Interviewer: A phenylalanine ringed by lysines and arginines marks this site on the protein component of ribonuclease P, from an uncultured bacterium.

The target sequence is MKNYLRFPRNHRLITKAEFKYVFDKASKINQKHFLILFRPNQKQHARIGIIVGKRFVNSAVTRNQIRRVIRDSFRLNQKNLSGWDIVVITRLQCDTLSKEKIREGINSLWKKLLMQHPNFSLS

The starting 88-residue minibinder is GPSLYEEVASKLDRNPELQSRMLSYIKNGEYAEALAAFLAVLFDDDDGDEDSDFFDFDFDEIFDKVADVVVEYFRKKFGIDDDEEESD

Predicted starting complex, target first:
């Protein structure tokens, strides 16, 4: 039973090479406020990178809030996302969303990824 | 060496397929997609093997700097309006 999921460093995309791996041959799912790029990683867990550009979200406080909401959603869903490297990129008007709308948008993207690849994840 | 603009312009001039795809994204207001496509090429070309120099790499900062230059390039070369600035 999991009531608290850790977000260890090896579940994060950190280096240029790790981001390049995803950018090079990613599948994509678009929404109004978020883009996800994702690619199989052949690992027993998911990894995430988050890009919140200043061009779309001027306030550092708001950027950190968006990152936190996305990370929390990933952490709660990462078992189901196992085997995917994922980069989340904010889009225009993302800074106008409430925490609840950010969470709903990201959760919808996870659901969409899983529905498009129903037999991928290791159960 | 060359400025960031000159480096971006050189890469786009050498890759007309990427340039065309990015132009299509930009005309549709899909700037994040355009930048992701460009970054895949940028990260692949120069230092195929990234050293410790990219530890603590601030991807938000790089994304913003590249975004500014890409917008400038396409504005100068194709006359694209900058819809992201919410003019008016």
């Amino acid at each position: 039973m999991k009531n608290y999921l850790r977000f260890p460093r090896n579940h994060r995309l950190i280096t240029k090479a790790e981001f390049k791996y995803v950018f090079d041959k990613a599948s994509k799912i678009n929404q109004k406020h978020f883009l996800i790029l994702f690619r199989p990683n052949q690992k027993q867990h998911a990894r995430i990178g988050i890009i919140v550009g200043k061009r779309f979200v001027n306030s550092a406080v708001t950027r950190n809030q968006i990152r936190r909401v996305i990370r929390d959603s990933f952490r709660l869903n990462q078992k189901n996302l196992s085997g995917w490297d994922i980069v989340v990129i904010t889009r225009l008007q993302c800074d106008t969303l409430s925490k609840e709308k950010i969470r709903e948008g990201i959760n919808s993207l996870w659901k969409k990824l899983l529905m498009q690849h129903p037999n991928f994840s290791l159960s | 060496g060359p400025s960031l603009y000159e480096e971006v312009a050189s890469k786009l001039d050498r890759n007309p397929e990427l340039q065309s795809r990015m132009l299509s994204y930009i005309k549709n207001g899909e700037y994040a997609e355009a930048l992701a496509a460009f970054l895949a090429v940028l990260f692949d070309d120069d230092d195929g093997d990234e050293d410790s120099d990219f530890f603590d790499f601030d991807f938000d900062e790089i994304f913003d700097k590249v975004a500014d230059v890409v917008v400038e390039y396409f504005r100068k070369k194709f006359g694209i309006d900058d819809d992201e600035e919410e003019s008016d």

How do they meet?

Designer: Every structure and outcome here is a computed prediction, not a measurement. Binder helix 3 covers that phenylalanine, target Phe23. Helix 5 lies against target Phe19 and Ile51, and its aspartates pair with target Arg55 and Arg67.

Interviewer: Is a binder with Leu39Gln and Asp44Asn worse than the starting design?

Designer: Yes, it is predicted to be worse. In helix 3, Leu39 rests on target Phe23 and Asp44 on target Lys20, while the variant has no reliable placement. Losing a hydrophobic side chain or a complementary charge could each be responsible.

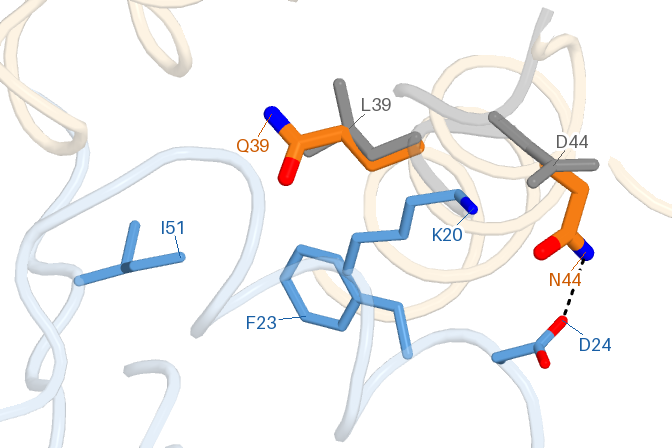
Leu39Gln and Asp44Asn, with old side chains gray, new ones orange, and target residues including Lys20 and Phe23 blue. Throughout, dashed lines are the polar contacts of just the one model drawn; the discussion ignores those that don't recur across predictions.

Interviewer: Does the Asp60Glu variant lose affinity?

Designer: No, predicted affinity is preserved. Either acid on helix 5 pairs with target Arg67 and hydrogen-bonds to the backbone of target Val52, which probably explains why the extra length is tolerated. The starting sequence remains the working design.

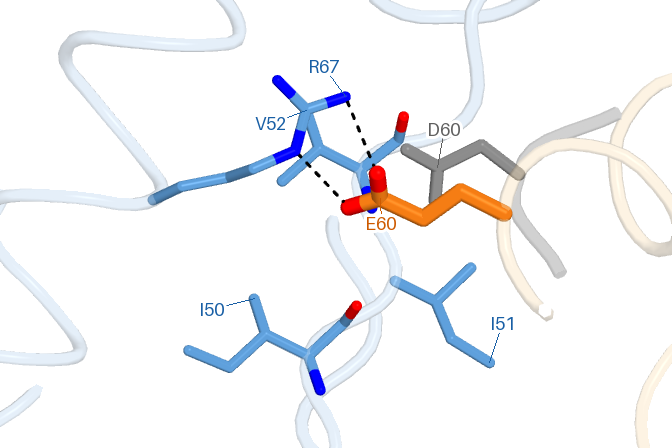
Asp60Glu beside target Ile51, Val52 and Arg67.

Interviewer: Can Phe55Glu out-bind the working design?

Designer: No, the prediction is a tie. Phe55 in helix 4 has no steady partner, whereas glutamate forms a salt bridge with target Arg9. Such a pair may barely repay the cost of shedding water. Phe55 stays.

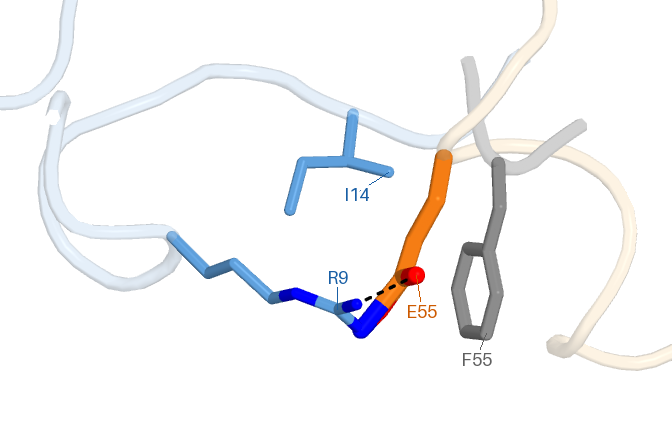
Phe55Glu, overlaid near target Arg9 and Ile14.

Interviewer: After Ala32Gly, Glu33Asp, Glu84Asn and Glu86Arg, does binding go down?

Designer: Yes, predicted binding falls, so none is kept. Before, Glu33 in helix 3 pairs with target Arg91, and Glu84 in the tail with target Arg55. Afterward, no convincing complex emerges. Shortening one acid, removing the other or loosening the helix with glycine could all contribute.

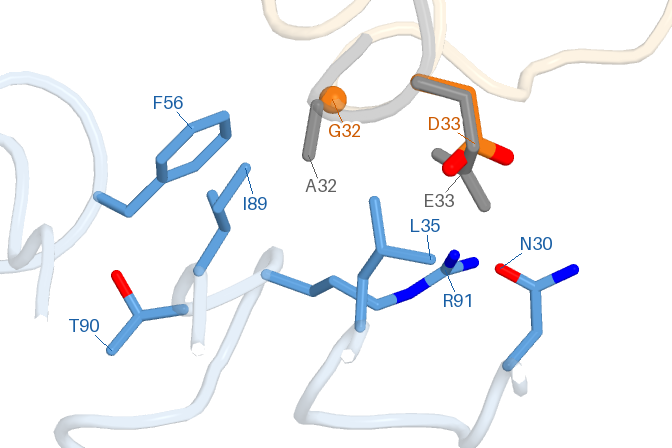
Glu33Asp and Ala32Gly, overlaid near target Leu35, Ile89 and Arg91.

Interviewer: Does Glu30Asp leave affinity intact?

Designer: Yes, computed affinity is intact. This binder loop residue goes from grazing target Arg91 to forming a salt bridge with it, but the added pair brings no clear advantage and is not adopted.

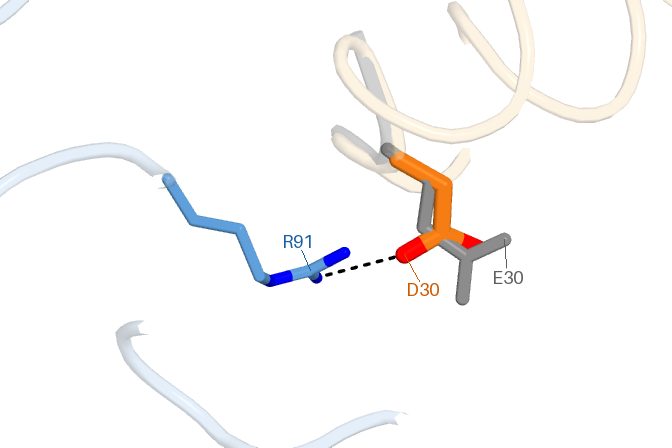
Glu30Asp beside target Arg91.

Interviewer: Are Glu30Thr, Glu33Arg, Ala36Arg and Leu42Ile worth making together?

Designer: Probably not; binding is predicted to fall. The variant cannot be placed with confidence. In helix 3, one arginine replaces the acid paired with target Arg91, and another replaces a small residue near target Phe23 and Leu37. Repulsion and crowding are plausible causes.

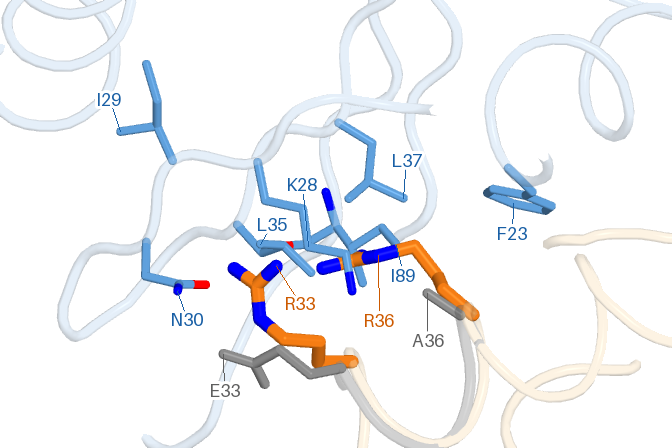
Glu33Arg and Ala36Arg, overlaid near target Phe23, Lys28, Leu35 and Leu37.

Interviewer: Is Phe43Trp worse at binding than the working design?

Designer: No, they are predicted to be comparable. Both rings reach from helix 3 to target Lys16, Lys20 and Phe23, and tryptophan adds target Phe19. Phenylalanine seems large enough already, and it stays.

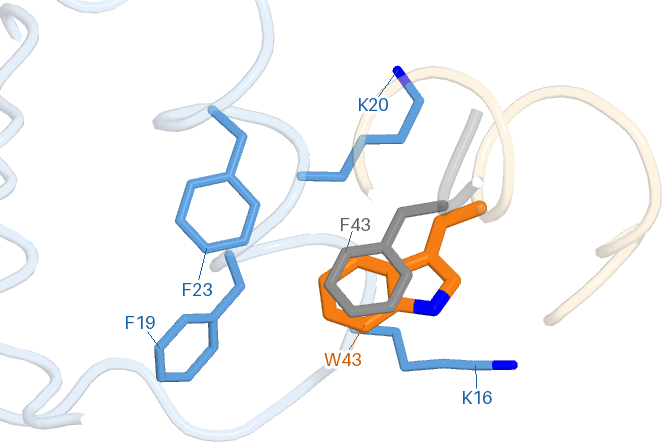
Phe43Trp among target Lys16, Phe19, Lys20 and Phe23.

Interviewer: Does the design with Tyr31Leu and Phe63Trp lose affinity?

Designer: No, it makes a large predicted gain and becomes the working design. In helix 3, Leu31 settles against target Phe56, which tyrosine only brushes. In helix 5, Trp63 gives up that same phenylalanine but keeps target Ile51 and Ile89. Binder Ala36 also closes onto target Phe23. The pair may cover this hydrophobic surface more snugly, though neither substitution can be credited alone.

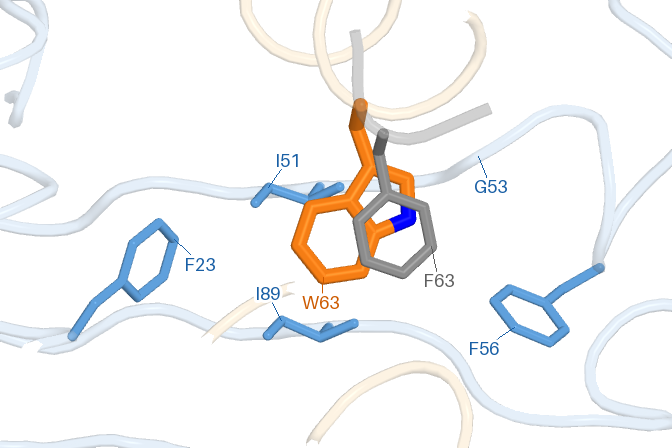
Phe63Trp among target Ile51, Phe56 and Ile89.

Interviewer: Can a variant with Asp53Trp and Trp63Tyr out-bind that design?

Designer: No, it is predicted to fall short. Asp53 in helix 4 skims target Arg9, and its replacement finds no lasting partner. Tyr63 still meets target Ile51 and Ile89, but binder Ala36 leaves target Phe23. A smaller, more polar ring may fit less well, or the lost charge may matter.

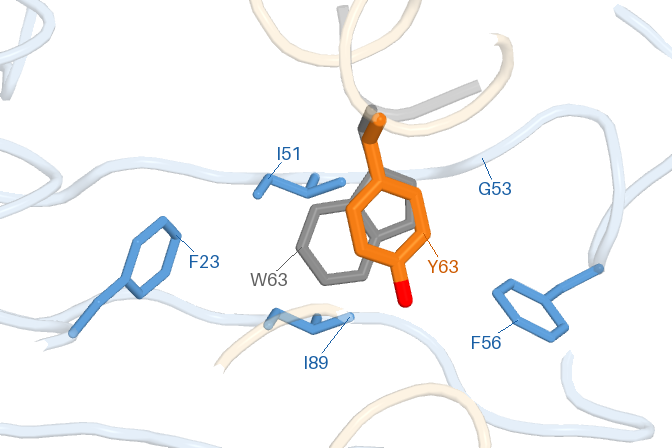
Trp63Tyr among target Phe23, Ile51 and Ile89.

Interviewer: After Phe55Leu, does binding go down?

Designer: No, it stays level in the prediction. Phenylalanine only grazes target Ile14 and leucine holds no steady contact, so this helix 4 position seems to contribute little. The working design is unchanged.

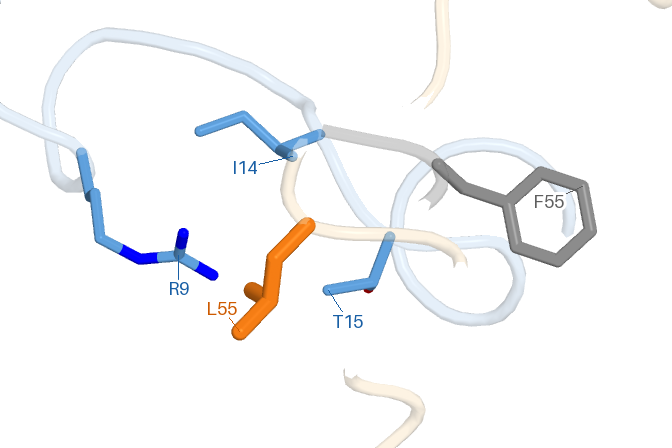
Phe55Leu, overlaid near target Arg9, Ile14 and Thr15.

Interviewer: Does Phe59Met leave affinity where it is?

Designer: No, predicted affinity increases, and the substitution is carried forward. Phe59 in helix 5 lies against target Ile14, Thr15, Lys16 and Phe19. Methionine keeps the last and reaches target Phe23 and Ile51, while binder Phe57 takes over target Ile14 and Thr15. A flexible chain probably fits the hydrophobic center better and makes room for the neighboring ring.

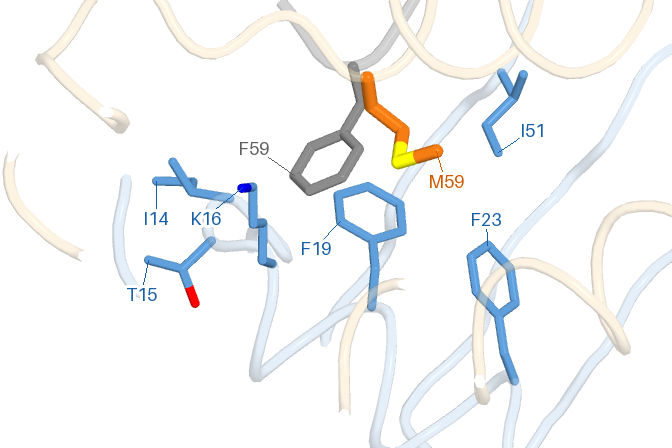
Phe59Met among target Ile14, Phe19, Phe23 and Ile51.

Interviewer: What about Phe43His with Met59Phe? Is that worthwhile?

Designer: Probably not; a large fall in binding is predicted. His43 in helix 3 loses the packing on target Lys16 and Phe23 and hardly reaches target Lys20, which also loses its salt bridge to binder Asp44. Phe59 keeps methionine's partners but reverses a favorable substitution. The polar histidine likely adds to that cost.

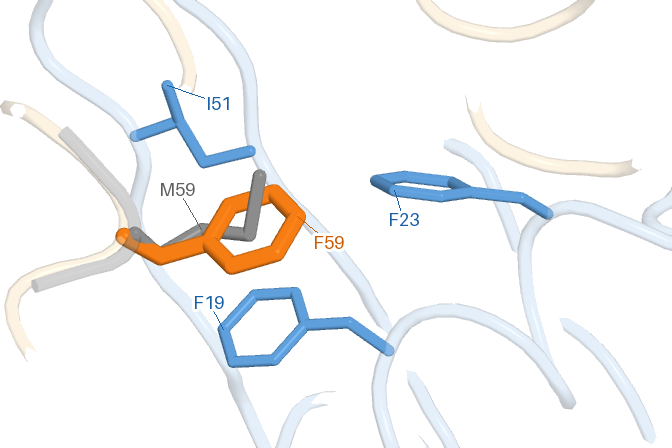
Met59Phe beside target Phe19, Phe23 and Ile51.

Interviewer: Is the design with Tyr25Pro, Phe43Tyr, Asp64Lys and Glu86Phe worse at binding?

Designer: Yes, far worse, by the prediction. Tyr43 lacks phenylalanine's contact with target Phe23. Lys64 in helix 5 loses aspartate's hydrogen bond to the backbone of target Lys54 and brings positive charge to a basic loop. Proline may also distort helix 2, and these effects cannot be separated.

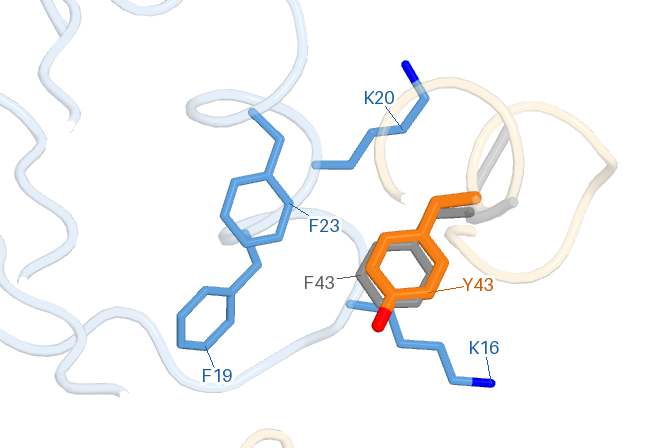
Phe43Tyr among target Lys16, Lys20 and Phe23.

Interviewer: Does a variant with Tyr25Arg, Glu30Gly, Glu33Arg and Ala40Glu lose affinity?

Designer: Yes, the predicted loss is large. Arg25 in helix 2 sits near target Lys28, and Glu40 in helix 3 near target Asp24, so both face like charges. Arg33 forfeits the salt bridges to target Lys28 and Arg91. Charge mismatch is the likely cause, and even this basic site has a spot unsuited to an acid.

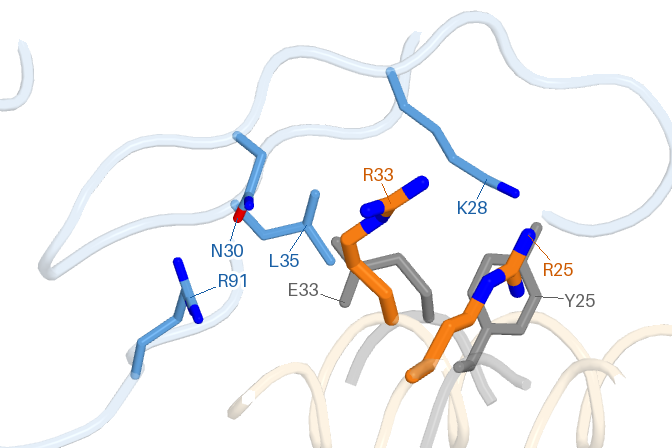
Glu33Arg and Tyr25Arg near target Lys28, Asn30, Leu35 and Arg91.

Interviewer: Can a design with Asp46Glu, Asp60Leu, Asp64Phe and Asp68Met out-bind the working design?

Designer: No, it is predicted to fall far short, with no dependable bound arrangement. Position 46, paired before with target Lys16, remains acidic. The three helix 5 aspartates, however, supply salt bridges to target Arg55 and Arg67 and hydrogen bonds to the target backbone at Val52 and Lys54. Hydrophobic side chains can make none of these, which probably explains the loss.

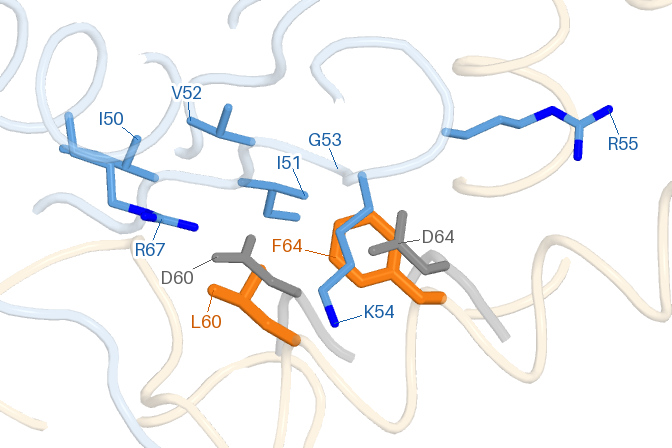
Asp60Leu and Asp64Phe, overlaid near target Val52, Lys54, Arg55 and Arg67.

Interviewer: After Glu7Ile, Glu33Asn, Ala36Val and Glu86Met, does binding go down?

Designer: No, predicted binding goes up, and all four are kept. In helix 3, Asn33 trades salt bridges with target Lys28 and Arg91 for hydrogen bonds to target Lys28 and Asn30. Val36 keeps target Phe23 and adds target Leu37. Binder Tyr25 now hydrogen-bonds to target Lys28, and the backbone of binder Gly29 to target Arg91. Ile7 and Met86 have no steady target partners, so the helix 3 pair is the likelier source, though nothing isolates it.

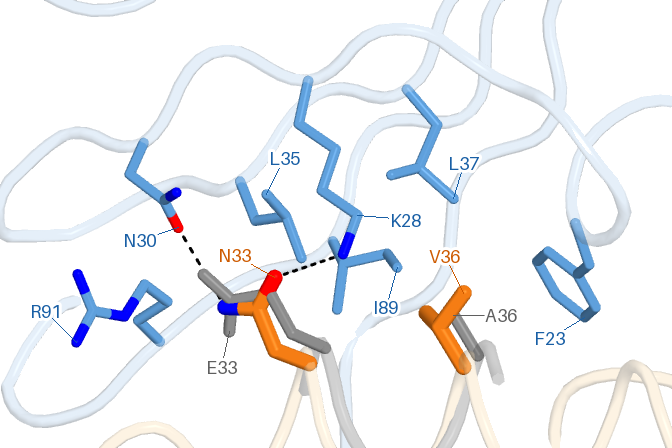
Glu33Asn and Ala36Val near target Phe23, Lys28, Asn30 and Leu37.

Interviewer: Which design is best overall?

Designer: That one, which is predicted to bind far better than the start. It carries Glu7Ile, Tyr31Leu, Glu33Asn, Ala36Val, Phe59Met, Phe63Trp and Glu86Met.

Its sequence is GPSLYEIVASKLDRNPELQSRMLSYIKNGELANALVAFLAVLFDDDDGDEDSDFFDFDMDEIWDKVADVVVEYFRKKFGIDDDEEMSD

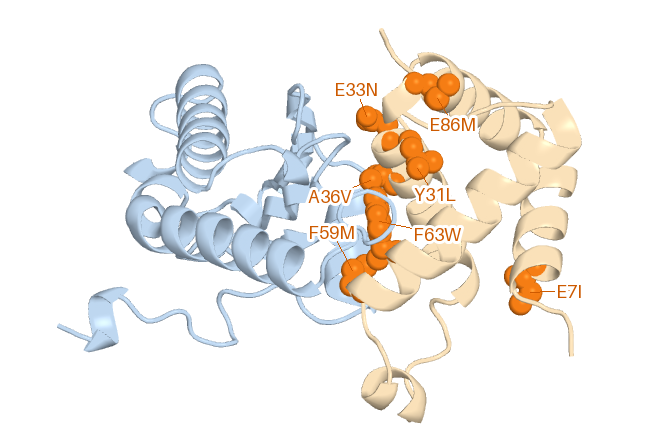
The whole final complex, with the target pale blue, the binder pale orange and side chains that differ from the start as orange spheres.

Interviewer: What does this target want from a binder?

Designer: The predictions favor a close-fitting hydrophobic center. Binder Val36, Leu39, Ala40, Phe43 and the flexible Met59 surround target Phe23, while Leu31 and Trp63 cover target Phe56, Ile51 and Ile89. Position 43 accepts phenylalanine or tryptophan.

Around that center, they favor acids at binder positions 44, 46, 60, 64 and 68, facing the target's lysines, arginines and exposed backbone, with either acid serving at 60. Binder Tyr25 and Asn33 suit target Lys28 as hydrogen-bond partners. Extra salt bridges from positions 30 or 55 bring no expected gain.

Judging from designs with several substitutions, the predictions disfavor polar replacements at 39 and 43, positive charge at 25, 33, 36 or 64, an acid beside target Asp24, and hydrophobic residues in place of the helix 5 aspartates.